User: The target is a DUF3168 domain-containing protein from Pseudomonadota, possibly just one domain: MSAERSFHAALLAGLRAGLGAQVNAIVQGPSATAAAPYVELGELLAGDWSTKDAAGRELRSLVLIRDGSDVPDRAQALGDAAEAALSSLGPALGDWRLVSLVLIRRRLVRERPGWLVLLEHRARLLAG
The starting binder is a nanobody: EVQLVESGGGLVQAGGSLRLSCVASGIIDAIEYAAWYRQPPGNERDWVATILDDWVGSADSVKGRFTVSRDNAKNTLYLQMNSLEPEDTATYYCWDRYNAIWGQGTLVTVSS

In silico complex, binder last:
Amino acid sequence: MSAERSFHAALLAGLRAGLGAQVNAIVQGPSATAAAPYVELGELLAGDWSTKDAAGRELRSLVLIRDGSDVPDRAQALGDAAEAALSSLGPALGDWRLVSLVLIRRRLVRERPGWLVLLEHRARLLAG
Amino acid sequence: EVQLVESGGGLVQAGGSLRLSCVASGIIDAIEYAAWYRQPPGNERDWVATILDDWVGSADSVKGRFTVSRDNAKNTLYLQMNSLEPEDTATYYCWDRYNAIWGQGTLVTVSS
């Protein structure tokens, strides 16, 4: 299984474990039908990060958390839970090892109605 | 206020080409973290291609045919679409992943 697929599966499983009881859905890509609060996985970008000794991939992931409340408190709490869930990923992801997972950016965005927390991470994986 | 306005859509024959533009206004970094999605009739929006800093990725269905690029001086994101197929018929949306803002969409129709 590719690094991308292995990481995506781990990300989805981690979010389900950490947030599944708190949200109505965890969807992959935009959804016209998901009811807030929900989590959306955005696109996953990949580049080469190989060393001389091992195949490697560098990934950029995006997680969106939408909540419908007038105040941002629940969206922020879900964002905290998502960060915690992601920090617990790995290190073994099938045939790949998660070497690092770094939060690049977290944003709170006002939507009308509701709030969005956007989390962007960079992951680095090596085969073996 | 940040707004994304797509243009360049239209009717084209299979095998043809189009270049879509997405002009961002209001925020200077809006197109640095931008993507193209498309919504075929009666379907959900599907990811097409993303440019992020020096990273470029695209969906397998368009790889080799579509190229995303940007011109920071014009605050514009482009999608060059070559070898178009009827299955590429959709409304194409620009999305700013940094601010979580969608454009209004531009319709591309590819005829047989």
Where does it sit?

Expert: It lies across target strands bearing hydrophobic L45, L62, L64 and L118 among charged E58, R60, R105, R107 and E120, and reaches loop residues P30 and E43. Numbering is sequential along each chain, not an antibody scheme. All structures and outcomes here are predictions, untested by experiment. Each variant is compared with the incumbent, the best design so far.

User: What does L52I do in the binder's CDR2?

Expert: It scores above the start and becomes the incumbent. Leucine packs against target L45 and R60, while isoleucine keeps only L45. Binder Y33 gains target R107, but binder Y98 loses it and binder W47 leaves target L45. These contacts don't explain the gain; isoleucine's branched shape may simply fit better.

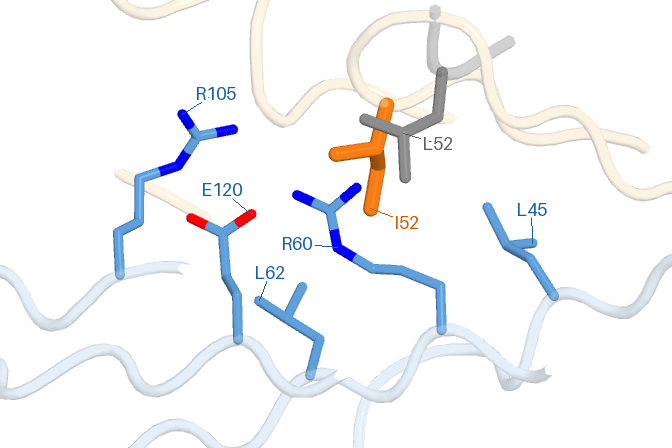
Position 52 in L52I, near target L45 and R60, with the old side chain gray, the new one orange and target residues blue. Each close-up shows one of several predicted models, with close polar atoms joined by dashes; the discussion ignores those that don't recur across predictions.

User: And W55Y, in the same loop?

Expert: The calculation disfavors it. Tryptophan lies against target L45, E58, L59, R60 and R122. Tyrosine adds A46 but gives up L59 and R122, so the smaller ring may cover this patch less well.

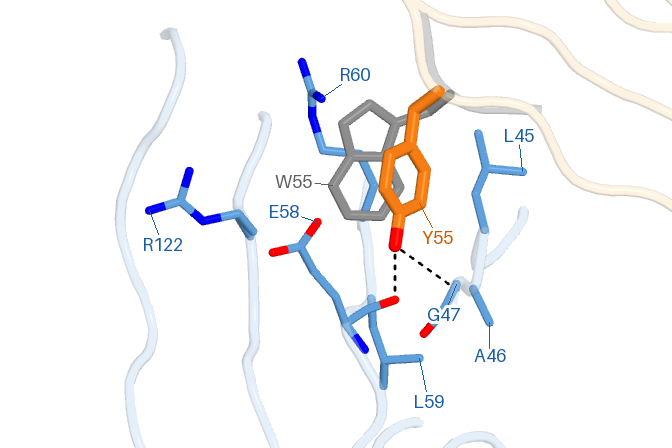
W55Y with target L45, E58, L59, R60 and R122.

User: What about I52M?

Expert: This variant scores below the incumbent. Methionine keeps target L45 and reaches E120, while binder T50 loses target L45 and binder W55 loses target L59. With other contacts gained nearby, the cause is unclear.

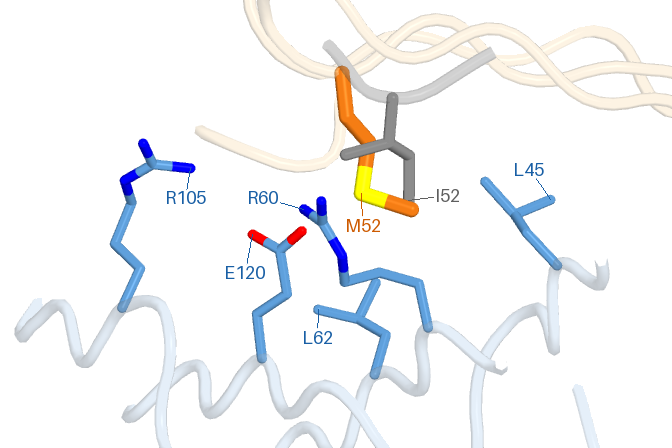
I52M beside target L45 and E120.

User: How does G57V fare in CDR2?

Expert: It is strongly disfavored. Glycine only grazes target L45, and with valine the complex has no reliable predicted arrangement. The position may lack room for a side chain or need glycine's backbone freedom.

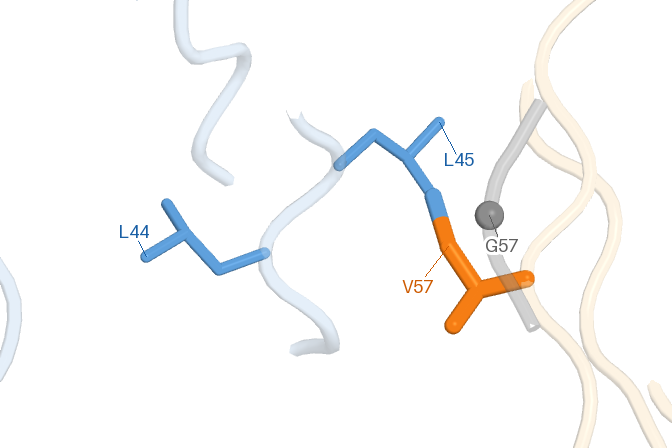
G57V near target L44 and L45.

User: What happens with R97Y in CDR3?

Expert: The calculation favors it, making it the new incumbent. Arginine forms a salt bridge with target E43. Tyrosine gives that up, keeps the packing on L62 and L64 and the backbone hydrogen bond to R66, and adds G42. Binder W47 and I52 gain hydrophobic contacts, while binder Y37 and D53 lose polar ones. A broad ring seems to suit this leucine surface better than a charge.

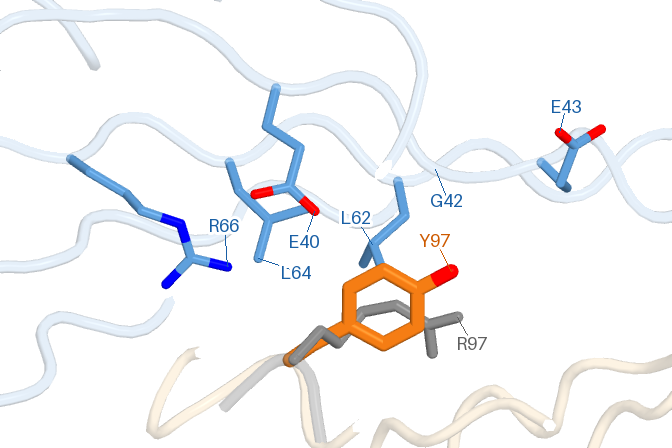
R97Y among target G42, E43, L62, L64 and R66.

User: And next door, Y98G?

Expert: That scores below the incumbent. Tyrosine hydrogen-bonds to target R107 and rests on V109 and L118, whereas glycine merely brushes R66, E111 and L116. Lost packing or a floppier loop could be responsible.

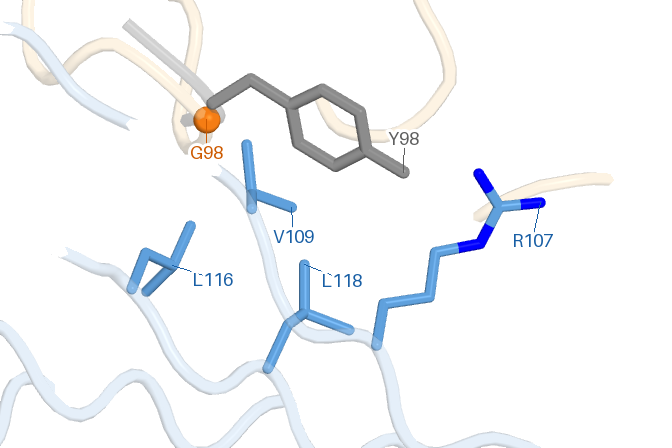
Y98G with target R107, V109, L116 and L118.

User: Does E32D in CDR1 matter?

Expert: It comes out about level, so E32 stays. Glutamate forms a salt bridge with target R107, which the shorter aspartate hardly reaches. That pairing apparently contributes little.

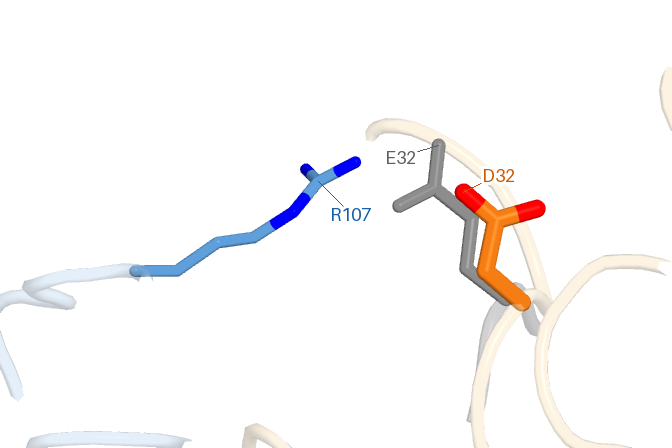
E32D beside target R107.

User: What about Y98A?

Expert: The calculation rates it much like the incumbent, which stays. Alanine loses tyrosine's hydrogen bond and packing, only skimming target R66, V109, E111 and L116. The ring thus looks dispensable, and glycine's penalty may come from flexibility.

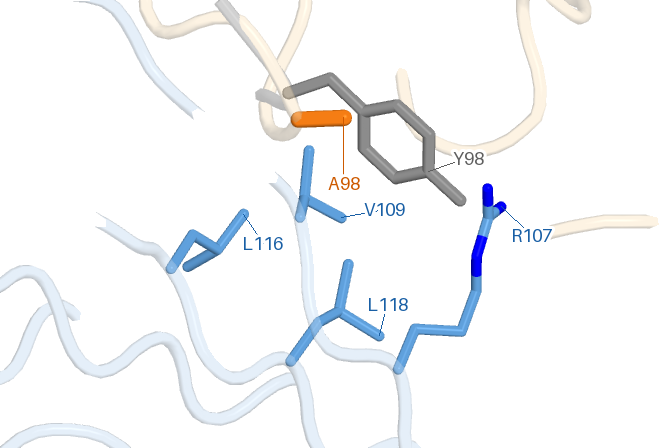
Y98A with target R107, V109, L116 and L118.

User: How does I52V compare?

Expert: It roughly ties and is not adopted. Isoleucine now contacts target L45, R60, L62 and E120. Valine keeps all but R60, and binder D54 loses its salt bridge to that arginine. A smaller branched hydrophobic residue seems sufficient.

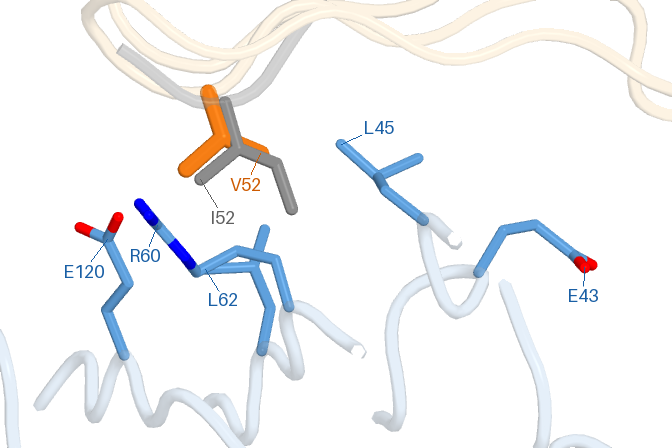
I52V among target L45, R60, L62 and E120.

User: And Y97V?

Expert: It falls far below the incumbent. Valine retains target L64 and the backbone bond to R66, but loses G42 and L62, and binder W47, I52 and D54 also shed contacts. Hydrophobicity alone appears insufficient without the ring's reach.

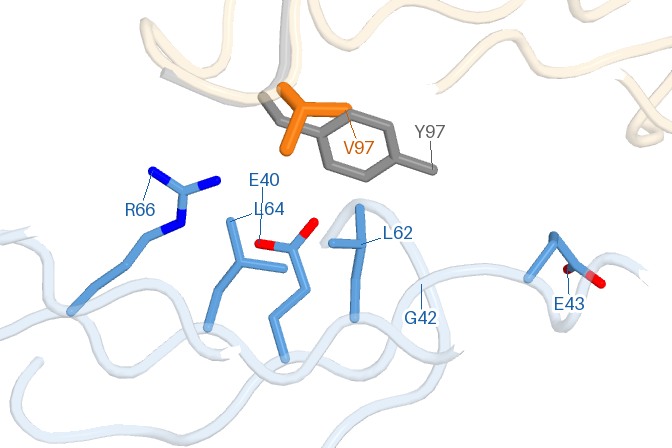
Y97V with target G42, L62, L64 and R66.

User: What does I52S do?

Expert: The calculation disfavors it heavily. Isoleucine's packing gives way to glancing contact with target L45, R60 and E120, and binder Y33 loses target R105, L118 and E120. Small, polar serine probably leaves a gap over the leucines that unsettles the neighboring tyrosine.

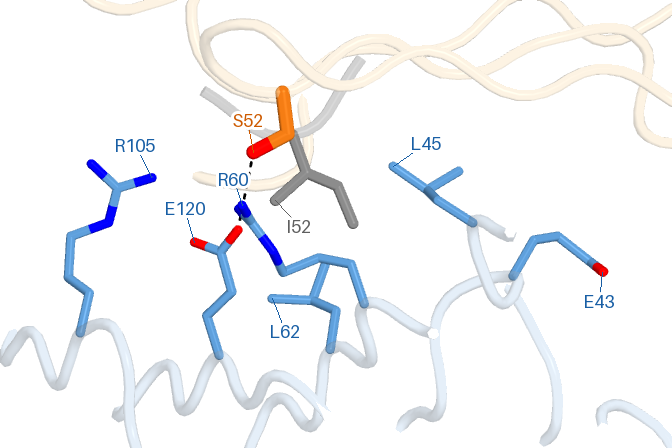
I52S near target L45, R60, L62 and E120.

User: What about Y33D in CDR1?

Expert: It scores below the incumbent. Tyrosine packs on target L62 and L118 while hydrogen-bonding to R105 and E120. Aspartate offers only a salt bridge to R105, and binder D53 loses its own bridge there. Charge pairing seems a poor substitute for a ring and hydroxyl serving both nonpolar and polar neighbors.

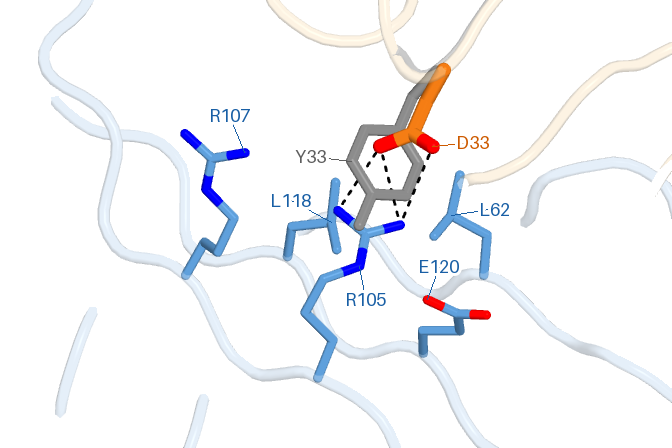
Y33D among target L62, R105, L118 and E120.

User: And Y98L?

Expert: This mutation is favored and joins the incumbent. Tyrosine's hydrogen bond to target R107 and its close packing disappear, leaving leucine in light contact with R66, R107, V109, E111, L116 and L118. The contacts don't account for the gain, though leucine may suit this partly hydrophobic patch without loosening the loop as glycine might.

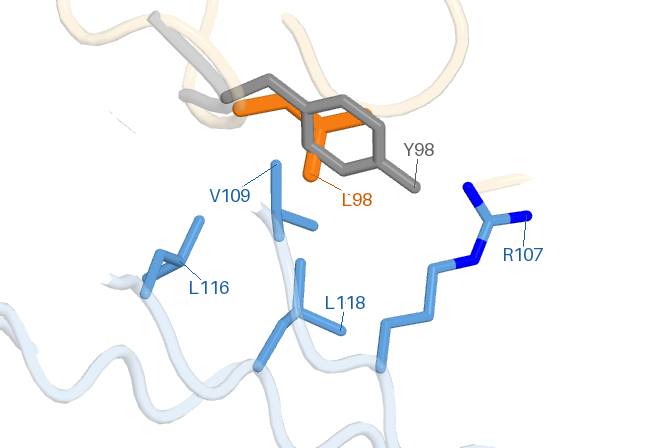
Y98L with target R107, V109, L116 and L118.

User: How does Y33N fare?

Expert: It is strongly disfavored. Tyrosine links target L62, L118, R105 and E120, but with asparagine the binder cannot be placed with confidence. Together with aspartate, this suggests that a short polar group cannot replace the ring.

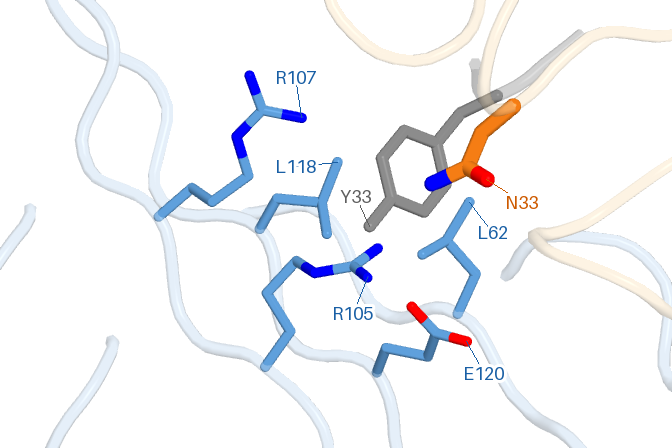
Y33N near target L62, R105, L118 and E120.

User: What does W55Y do on this incumbent?

Expert: Here it scores about the same, and W55 stays. Tyrosine keeps target L45 and R60 but loses A46 and E58. Binder D53 also no longer sits close to like-charged target E120, which might offset the loss. The earlier penalty appears to depend on the surrounding sequence.

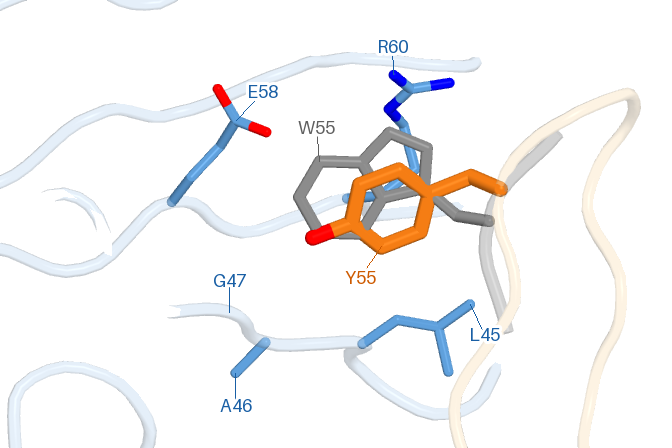
W55Y with target L45, A46, E58 and R60.

User: And I52M on this background?

Expert: The calculation now finds little difference, so I52 remains. Methionine keeps target L45, R60 and L62 and trades E120 for S61, while binder D53 again loses its proximity to target E120. Hydrophobic coverage is preserved, which may explain the tolerance.

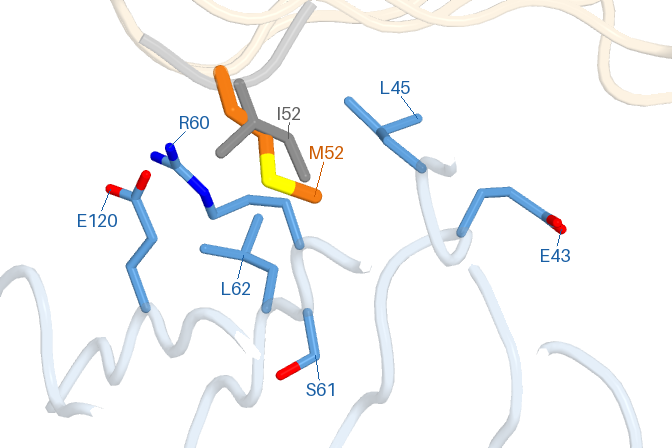
I52M among target L45, R60, S61, L62 and E120.

User: What about I31L in CDR1?

Expert: The result is essentially unchanged, and the mutation is not kept. Neither side chain makes lasting contact with the target, consistent with a neutral swap.

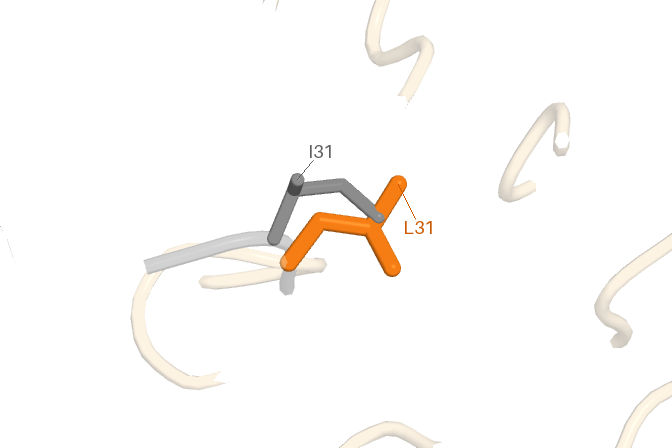
I31L, with no target residue near enough to draw.

User: And I52K?

Expert: It scores far below the incumbent. Lysine hydrogen-bonds to the backbone of target E43 and still lies against L45 and L62, but loses R60 and E120. Partly burying a positive charge among leucines, near R60, probably costs more than the bond returns.

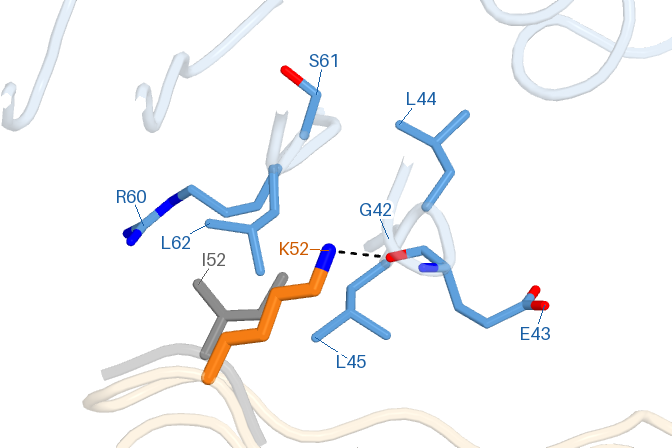
I52K with target E43, L45, R60 and L62.

User: What does V56F do in CDR2?

Expert: It is neither favored nor disfavored, so V56 stays. Both residues only brush target L45, and the extra bulk finds no new packing.

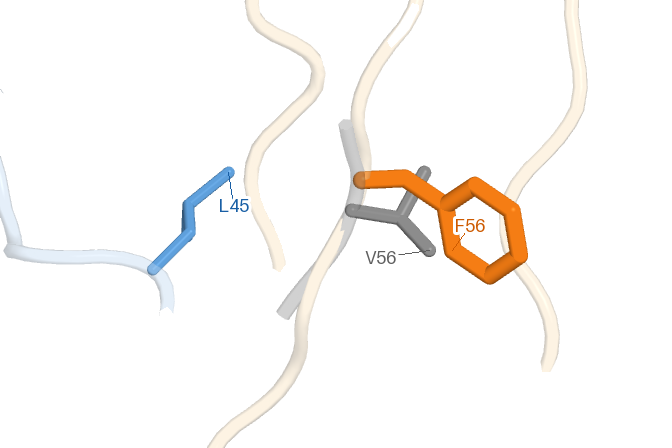
V56F near target L45.

User: Which design is best overall?

Expert: The one combining L52I, R97Y and Y98L scores far above the start, with a confidently predicted interface.
Its sequence is: EVQLVESGGGLVQAGGSLRLSCVASGIIDAIEYAAWYRQPPGNERDWVATIIDDWVGSADSVKGRFTVSRDNAKNTLYLQMNSLEPEDTATYYCWDYLNAIWGQGTLVTVSS

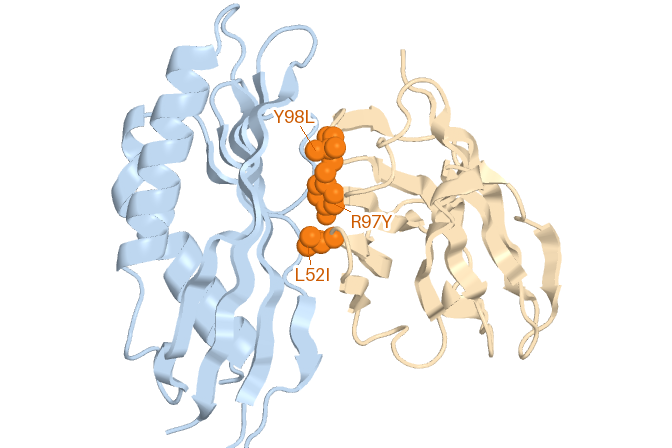
The final complex, with the target pale blue, the binder pale orange and side chains that differ from the start as orange spheres.

User: What does this target want from a binder?

Expert: The predictions favor close packing over its strand leucines. Binder position 52 does best with a branched hydrophobic residue, isoleucine or valine, against target L45 and L62. Position 97 suits tyrosine spanning target G42, L62 and L64, even at the cost of a salt bridge. Position 33 suits tyrosine too, covering target L62 and L118 while bonding to R105 and E120. At 98, leucine is preferred despite its light contacts.

Tryptophan is the safer choice at 55, over target L45 and R60. Binder Y37, W95 and W102 sit against target P30, and binder W47 and T50 against target L45, though no variant probes their importance.

The calculations argue against serine or lysine at 52, short polar residues at 33, valine at 57 or 97, and glycine at 98. They show little to gain from the swaps tried at 31, 32 and 56, and suggest that a new salt bridge or hydrogen bond is a poor trade for well-fitted hydrophobic packing here.